# Tuning a nanobody against a Campylobacter HTH domain protein

Target sequence: MDPKDFLASHDIAPTALRVQIVQILSEKKCPVSYDELVEQTGANKTTIYRNIALLEEKNLIITSENNHKSFYELTDGAKAYFVCESCHKMEEISMPALSQKNVKSVLVRGLCEKCGG

Starting nanobody: QVQLVESGGGLVQAGGSLRLSCTASGRTLNDMNVAWFRQAPGKEREFLATVNFADGKTYYMDSVKGRFTISRDKGKNTVYLQMDSLKPEDTAVYYCTAYPNDDDAEEYWGQGTQVTVSS

Modelled complex:
């Protein structure tokens, strides 16, 4: 995916930071935390928040919550994740069989092998 | 207003190294994030690496991690990109950009420097 064209085609000015955010989200195998975006871009929290809010308004990202922290992923490519309730490690898993249509994401909670699963 | 000037590009053989510089004038980079992008022929601009100029914290995309190193010199108001183990696919125009850590709507771009890696 070309982040600049993606942003421009949705009427969002493709600033350097926005291209950085989209590129990071497209490379990661799992949802990316708010804190990780701050760390990986070097922008401060308020600036990240403002840009995330814009992307949410345009329906370009999916927001989820894990352990009282916000996580973000691009809306394309519905995915399933396992989340350990003890260590909070998140791993992509095969999409389970579901009767619902148009599923955007699936979270499965439990304990990983290290934590007793 | 900030003006950014890239330098250090050129022709290099595969496996070689180059160091790019991005020097700012008109304003200190102290409250800014500085990033390197590149644009290969026929492709769109690609983000590579960033540094927070004040504290020196860095991030690299996986495509360049381990080969490229971003750094800064506060006294010279300059950011560098050390490029090692260069490959023909690294051939591109390299751009630096800077924006305040708290206001990404105010961003500046250099004019770019050409890097050509021959096989």
């Amino acid at each position: 995916m070309d982040p600049k064209d993606f942003l421009a085609s949705h009427d969002i000015a493709p600033t350097a930071l926005r291209v950085q955010i989209v590129q990071i989200l497209s490379e990661k195998k799992c949802p990316v935390s708010y804190d990780e975006l701050v760390e990986q871009t070097g922008a401060n929290k308020t600036t990240i928040y403002r840009n995330i809010a814009l992307l949410e308004e345009k329906n370009l990202i999916i927001t989820s919550e894990n352990n009282h922290k916000s996580f973000y992923e691009l809306t394309d490519g519905a995915k399933a994740y396992f989340v350990c309730e003890s260590c909070h490690k998140m791993e992509e898993i095969s999409m389970p069989a579901l009767s619902q249509k148009n599923v955007k994401s699936v979270l499965v909670r439990g304990l990983c092998e290290k934590c007793g699963g | 207003q900030v003006q950014l000037v890239e330098s250090g590009g050129g022709l290099v053989q595969a496996g070689g190294s180059l160091r790019l510089s991005c020097t700012a004038s008109g304003r200190t980079l102290n409250d800014m994030n500085v990033a390197w992008f590149r644009q290969a022929p026929g492709k769109e601009r690609e983000f590579l690496a960033t540094v927070n100029f004040a504290d020196g914290k860095t991030y690299y995309m996986d495509s360049v991690k381990g080969r490229f190193t971003i750094s800064r010199d506060k006294g010279k108001n300059t950011v560098y990109l050390q490029m090692d183990s260069l490959k023909p696919e690294d051939t591109a125009v390299y751009y630096c950009t800077a924006y305040p850590n708290d206001d990404d709507a105010e961003e500046y771009w250099g004019q770019g420097t050409q890097v050509t890696v021959s096989s």

The target is a Campylobacter helix-turn-helix (HTH) domain protein, possibly one domain of it. Numbering runs sequentially along each chain, without an antibody scheme. The nanobody's framework meets the target helix containing A16 and Q20, CDR1 and CDR2 lie near target Q40 to G42, and CDR3 reaches target N44, T47 and R50.

Every structure and binding outcome here is computed, not measured. Each variant is made from the best design so far and compared with it. Mutations always refer to the nanobody.

## 1. Y99L and D102E

Problem: In CDR3, Y99 rests against target A16 and L17 and hydrogen-bonds to Q20, while D102's backbone bonds to target T47. What do Y99L and D102E do?

Solution: The modelled interface deteriorates, and the nanobody cannot be placed reliably. Leucine lacks tyrosine's hydrogen-bonding group, but either mutation could be responsible.

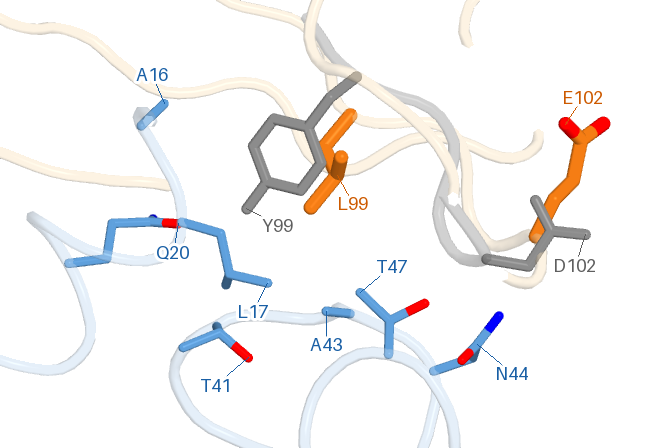
Y99L and D102E near target Q20 and T47, with old side chains gray, new ones orange and target residues blue. Each close-up shows one of several predicted models, with close polar atoms joined by dashes; the description keeps to bonds found in a majority of the models.

## 2. N52H and T97V

Problem: N52 in CDR2 hydrogen-bonds to the backbone of target G42, and T97 in CDR3 grazes target A16. Do N52H and T97V matter?

Solution: Predicted binding is about the same, so neither is kept. V97 settles against A16, while H52 only brushes G42. Gains and losses may cancel.

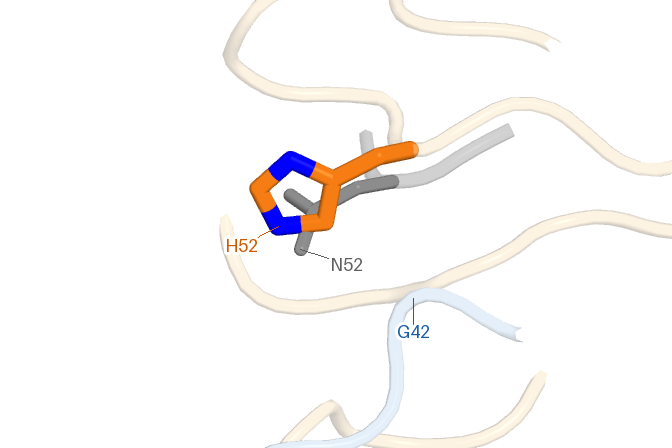
N52H beside target G42.

## 3. Y59T and D103E

Problem: Y59 in CDR2 lies against target I24 and Q40, and D103 in CDR3 skims target T47 and R50. How do Y59T and D103E fare?

Solution: The variant is a poorer predicted binder, with an uncertain placement that leaves the cause unclear.

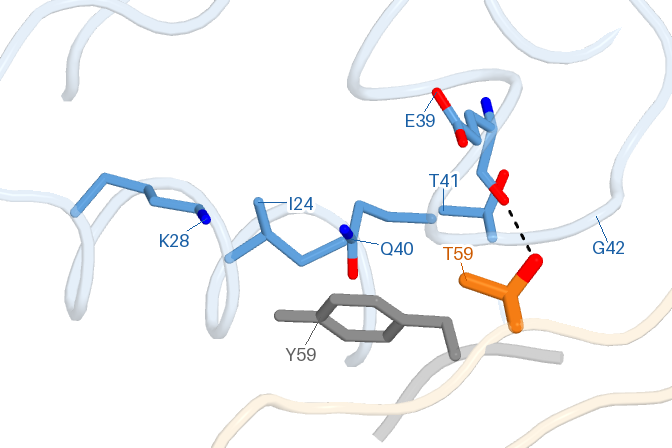
Y59T near target I24 and Q40.

## 4. D102L

Problem: D102 bonds to target T47 through its backbone. What happens with D102L alone?

Solution: It is predicted to impair binding, and no dependable complex emerges. Leucine has the same backbone groups, so the polar side chain probably matters too.

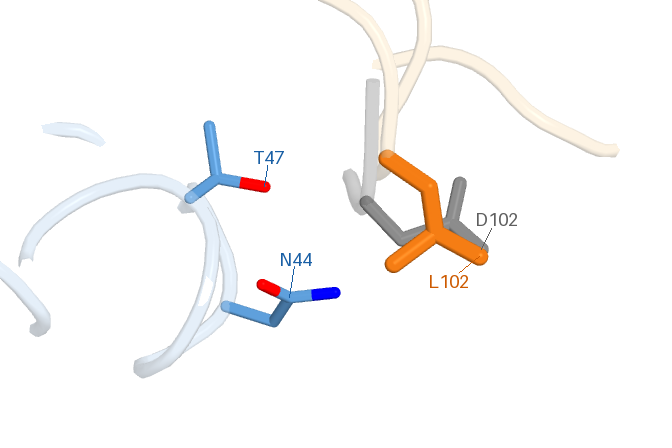
D102L near target N44 and T47.

## 5. D103F and E107D

Problem: D103 lightly touches target T47 and R50. E107, also in CDR3, contacts target T15 and hydrogen-bonds to the A16 backbone. What follows from D103F with E107D?

Solution: The modelled interface deteriorates, and its geometry is uncertain. Either the bulky ring or the shorter acid might be the cause.

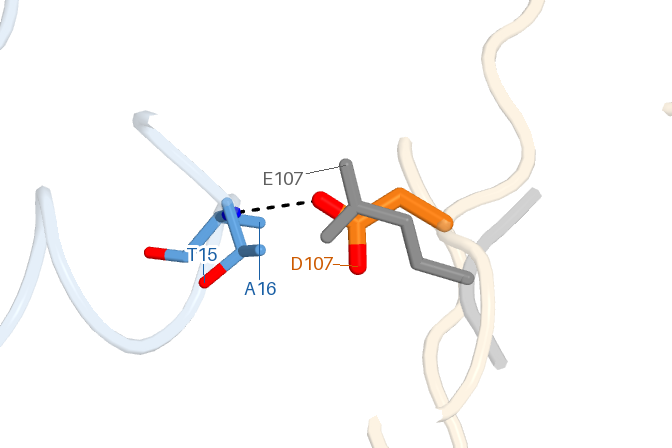
E107D near target T15 and A16.

## 6. N33A

Problem: N33 in CDR1 sits against target G42 and hydrogen-bonds to the T41 backbone. What does N33A do?

Solution: The modelled interface improves, and N33A is carried forward. A33 still touches G42, while Y99 takes over bonding to the T41 backbone and F47 gains contact with target I24. N52 loses its bond to G42. The smaller side chain probably lets the neighbouring residues seat better.

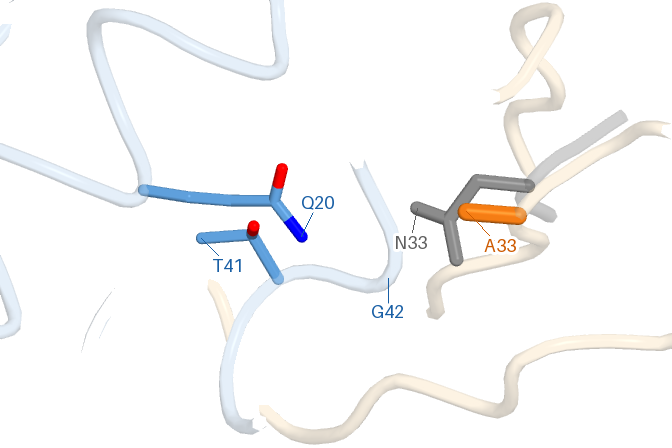
N33A beside target T41 and G42.

## 7. D102H and D103Q

Problem: D102's backbone bonds to target T47, and D103 grazes T47 and R50. How does the design respond to D102H with D103Q?

Solution: It becomes a poorer predicted binder, although both new residues bond to T47 through their backbones. Framework D62 loses a backbone bond to target E27. Removing both acids near positively charged R50 may also contribute.

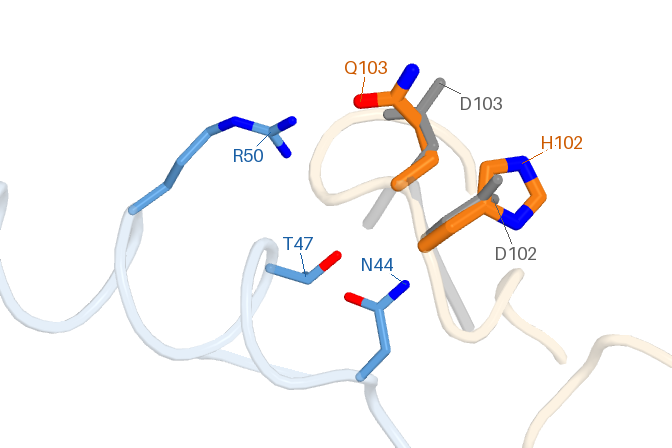
D102H and D103Q near target T47 and R50.

## 8. D102N

Problem: D102N swaps an acid for an amide where the backbone meets target T47. Does that matter?

Solution: Predicted binding is essentially unchanged, and D102 stays. N102's backbone bonds to target T47 and R50. Aspartate's shape and polarity seem to count for more here than its charge.

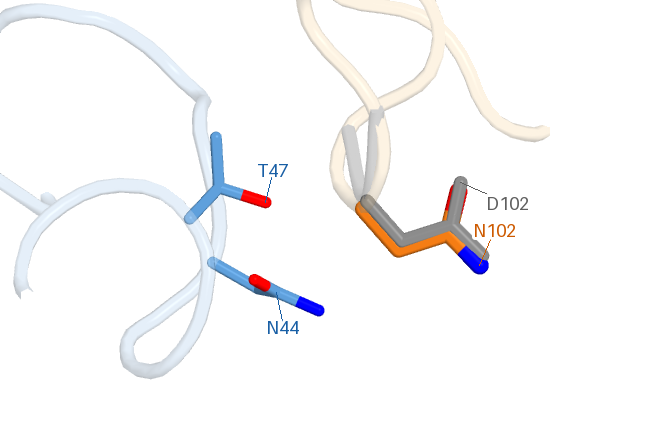
D102N near target N44 and T47.

## 9. Y99W and E107L

Problem: Y99 touches target A16 and L17 and bonds to Q20 and the T41 backbone. E107 touches target T15 and bonds to the A16 backbone. What do Y99W and E107L bring?

Solution: The modelled interface deteriorates sharply, leaving no trustworthy placement. Leucine's side chain cannot hydrogen-bond, and tryptophan may fit poorly, but their effects cannot be separated.

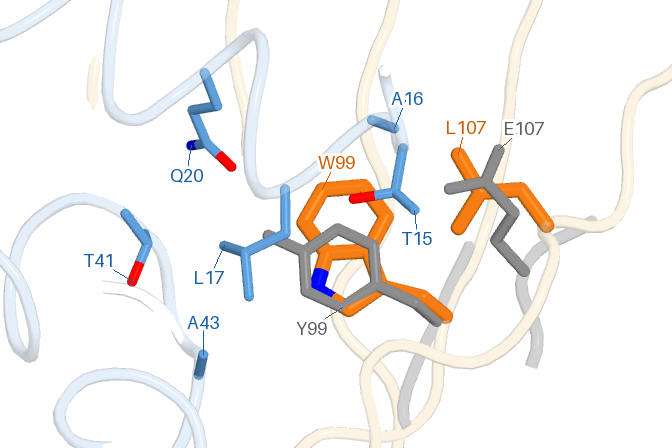
Y99W and E107L near target T15, A16, Q20 and T41.

## 10. Y59G and Y99R

Problem: Y59 leans on target I24 and Q40, while Y99 spans target A16, L17, Q20 and T41. What results from Y59G with Y99R?

Solution: The variant is a better predicted binder, and both mutations are kept. G59 only skims target E39 and Q40, but the neighbouring Y60 backbone now bonds to Q40. R99 retains contact with L17 and the bond to T41's backbone, and D103's backbone gains a bond to target T47. Glycine may allow a closer approach while arginine supplies reach, though neither is tested alone.

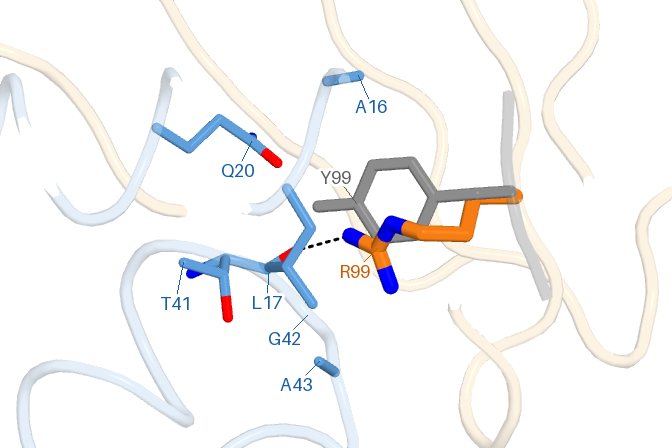
Y99R near target L17, Q20 and T41.

## 11. E107S

Problem: E107 touches target T15 and bonds to the A16 backbone. What is the effect of E107S?

Solution: The mutation is predicted to impair binding. S107 merely brushes A16, and the hydrogen bond disappears. Serine is probably too short, and it lacks the negative charge that suits the start of a helix.

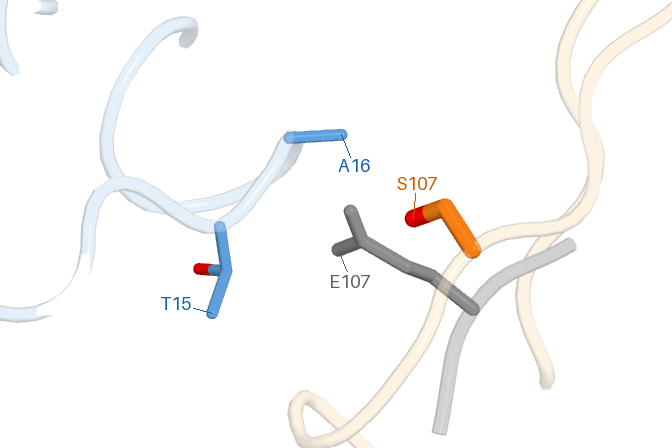
E107S near target T15 and A16.

## 12. D102L

Problem: D102's backbone still bonds to target T47. How does D102L behave alongside A33, G59 and R99?

Solution: Again the modelled interface deteriorates. L102 rests against target N44, but residues 102 and 103 both lose their backbone bonds to T47. A hydrophobic side chain may shift the loop off this polar patch.

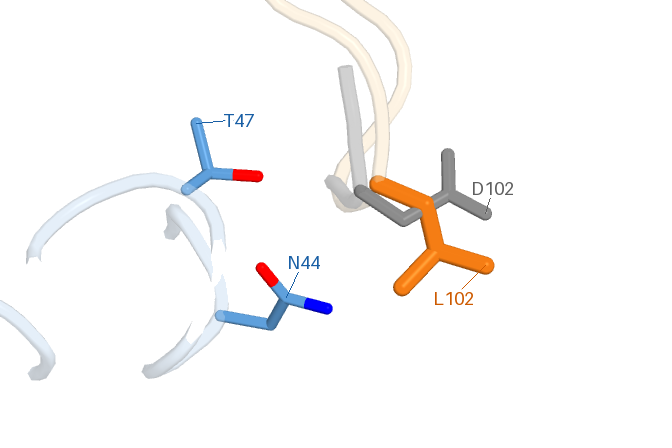
D102L beside target N44 and T47.

## 13. D102S and E107D

Problem: D102 bonds to target T47, and E107 engages target T15 and A16. What do the smaller residues of D102S and E107D do?

Solution: They give a poorer predicted binder. D107 keeps the A16 bond but loses T15, and S102 only grazes target N44, T47 and R50. Bonds from N101 to target G42 and D103 to T47 also vanish, suggesting a looser CDR3.

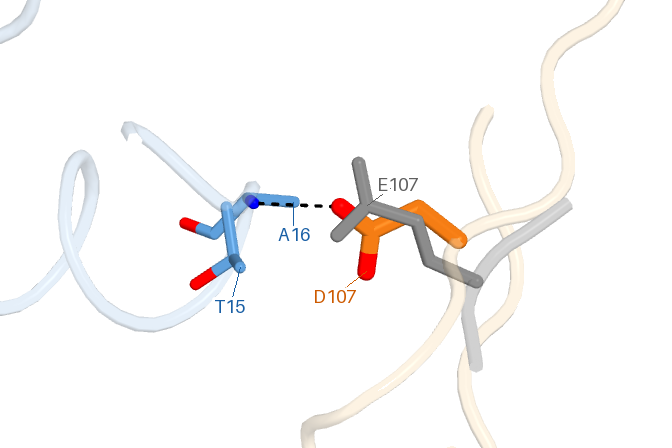
E107D near target T15 and A16.

## 14. G59P and R99K

Problem: G59 skims target E39 and Q40, while R99 touches target L17 and bonds to the T41 backbone. How do G59P and R99K compare?

Solution: The pair is predicted to impair binding severely, and the docking is unreliable. Proline could distort CDR2, or lysine could fail to reproduce arginine's hydrogen bonding.

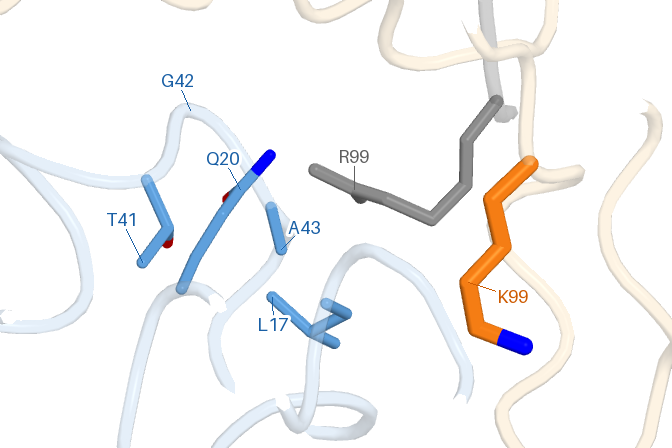
R99K near target L17 and T41.

## 15. A33T and T50L

Problem: A33 touches target G42. T50 in CDR2 touches target T41 and bonds to Q20 and the Q40 backbone. What happens with A33T and T50L?

Solution: The variant is a much poorer predicted binder, without a credible placement. Both mutations add bulk, and leucine removes a hydroxyl, so crowding or lost hydrogen bonds are plausible causes.

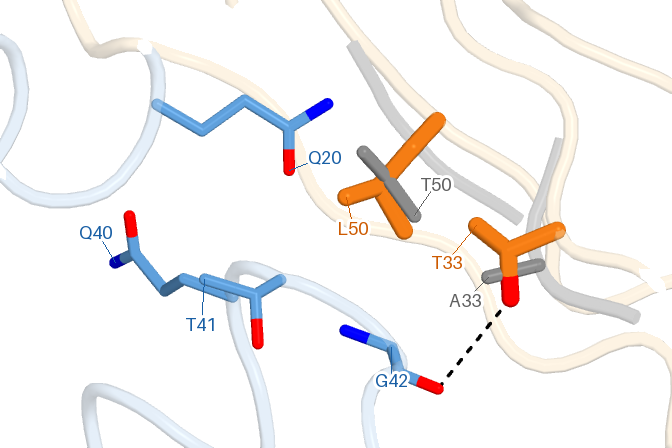
T50L and A33T near target Q20, Q40, T41 and G42.

## 16. G59D and D104T

Problem: G59 grazes target E39 and Q40. D104 in CDR3 touches target L17 and T47, bonds to N51 and forms a salt bridge with R50. What do G59D and D104T change?

Solution: The modelled interface deteriorates greatly, and the arrangement is uncertain. Threonine cannot form the salt bridge, and D59 might repel E39. Either could explain it.

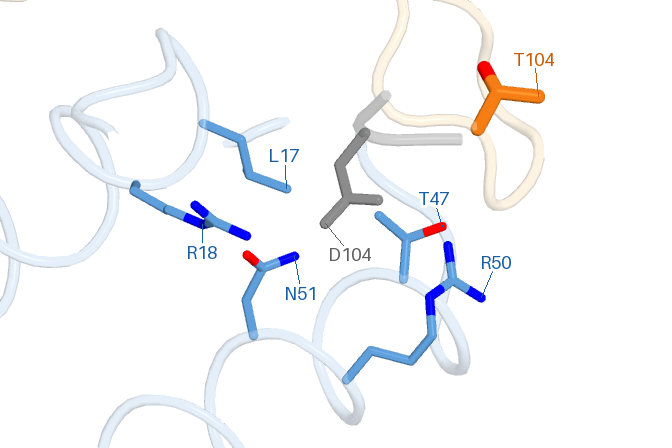
D104T near target R50 and N51, with the variant laid onto the earlier design's pose.

## 17. N101T and D104E

Problem: N101 in CDR3 bonds to the backbones of target G42 and N44, and D104 pairs with target R50. What comes of N101T with D104E?

Solution: Together they are predicted to improve binding, and both are kept. E104 forms salt bridges with target R18 as well as R50. T101 gives up the G42 bond, but its backbone bonds to N44 and T47, and R99 gains a bond to target Q20. Glutamate's extra reach is an appealing explanation, though threonine may share the credit.

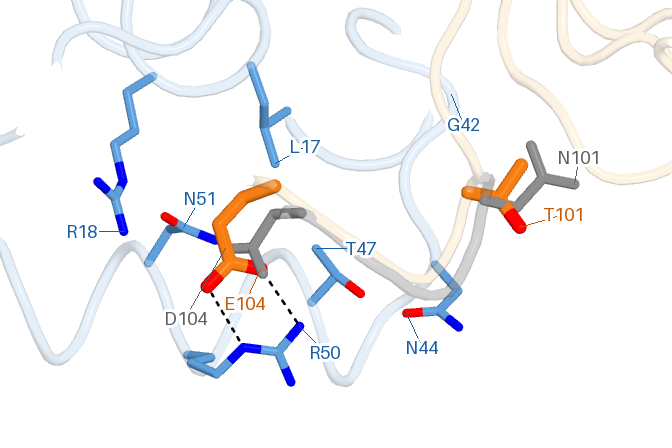
D104E and N101T near target R18, N44, T47 and R50.

## 18. R99Y and T101Y

Problem: R99 touches target L17 and bonds to Q20 and T41, while T101's backbone bonds to target N44 and T47. How do R99Y and T101Y fare?

Solution: The result is a far poorer predicted binder. Y99 keeps the Q20 bond but not the T41 bond, and Y101 leans on N44 without the backbone pairing. A33 also loses contact with target G42. Since earlier designs accommodate Y99, bulk at 101 is a suspect, but it is not isolated.

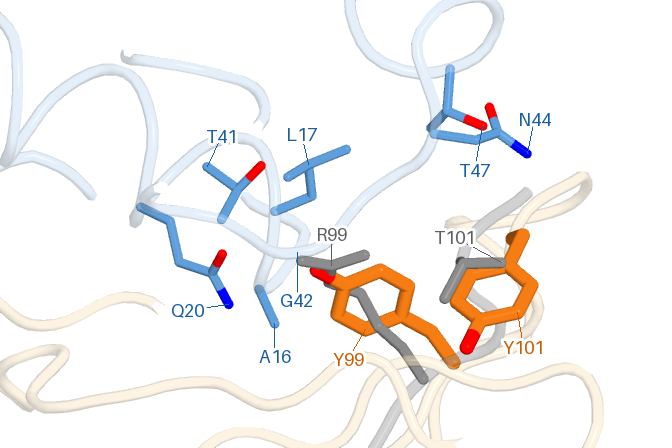
R99Y and T101Y near target Q20, T41, N44 and T47.

## What this target wants

The best design overall is variant 17, carrying N33A, Y59G, Y99R, N101T and D104E. It is a far better predicted binder than the start, with a confidently modelled interface.

Its sequence: QVQLVESGGGLVQAGGSLRLSCTASGRTLNDMAVAWFRQAPGKEREFLATVNFADGKTGYMDSVKGRFTISRDKGKNTVYLQMDSLKPEDTAVYYCTARPTDDEAEEYWGQGTQVTVSS

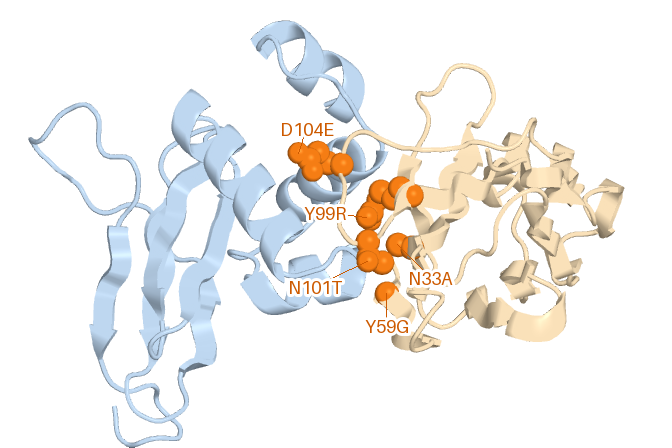
The final complex, with the target pale blue, the nanobody pale orange and side chains that differ from the start as orange spheres.

The predictions favor a polar CDR3. Glutamate at 104 reaches target R18 and R50, and glutamate at 107 meets target T15 and the A16 backbone. Arginine at 99 links target Q20 and T41. Threonine at 101 and aspartate at 102 accompany backbone bonds to target N44 and T47, and asparagine serves about equally at 102.

Beside target Q40 to G42, the predictions favor small residues: alanine at 33, threonine at 50 and glycine at 59. Framework F37, F47 and M61, never varied, supply hydrophobic contact along target Q20 to E27.

The clearest things to avoid are leucine at 102 and serine at 107, each predicted to impair binding on its own. Extra bulk at 33, 50 or 101 and loss of the acid at 104 also look unfavorable, though that evidence comes only from paired mutations.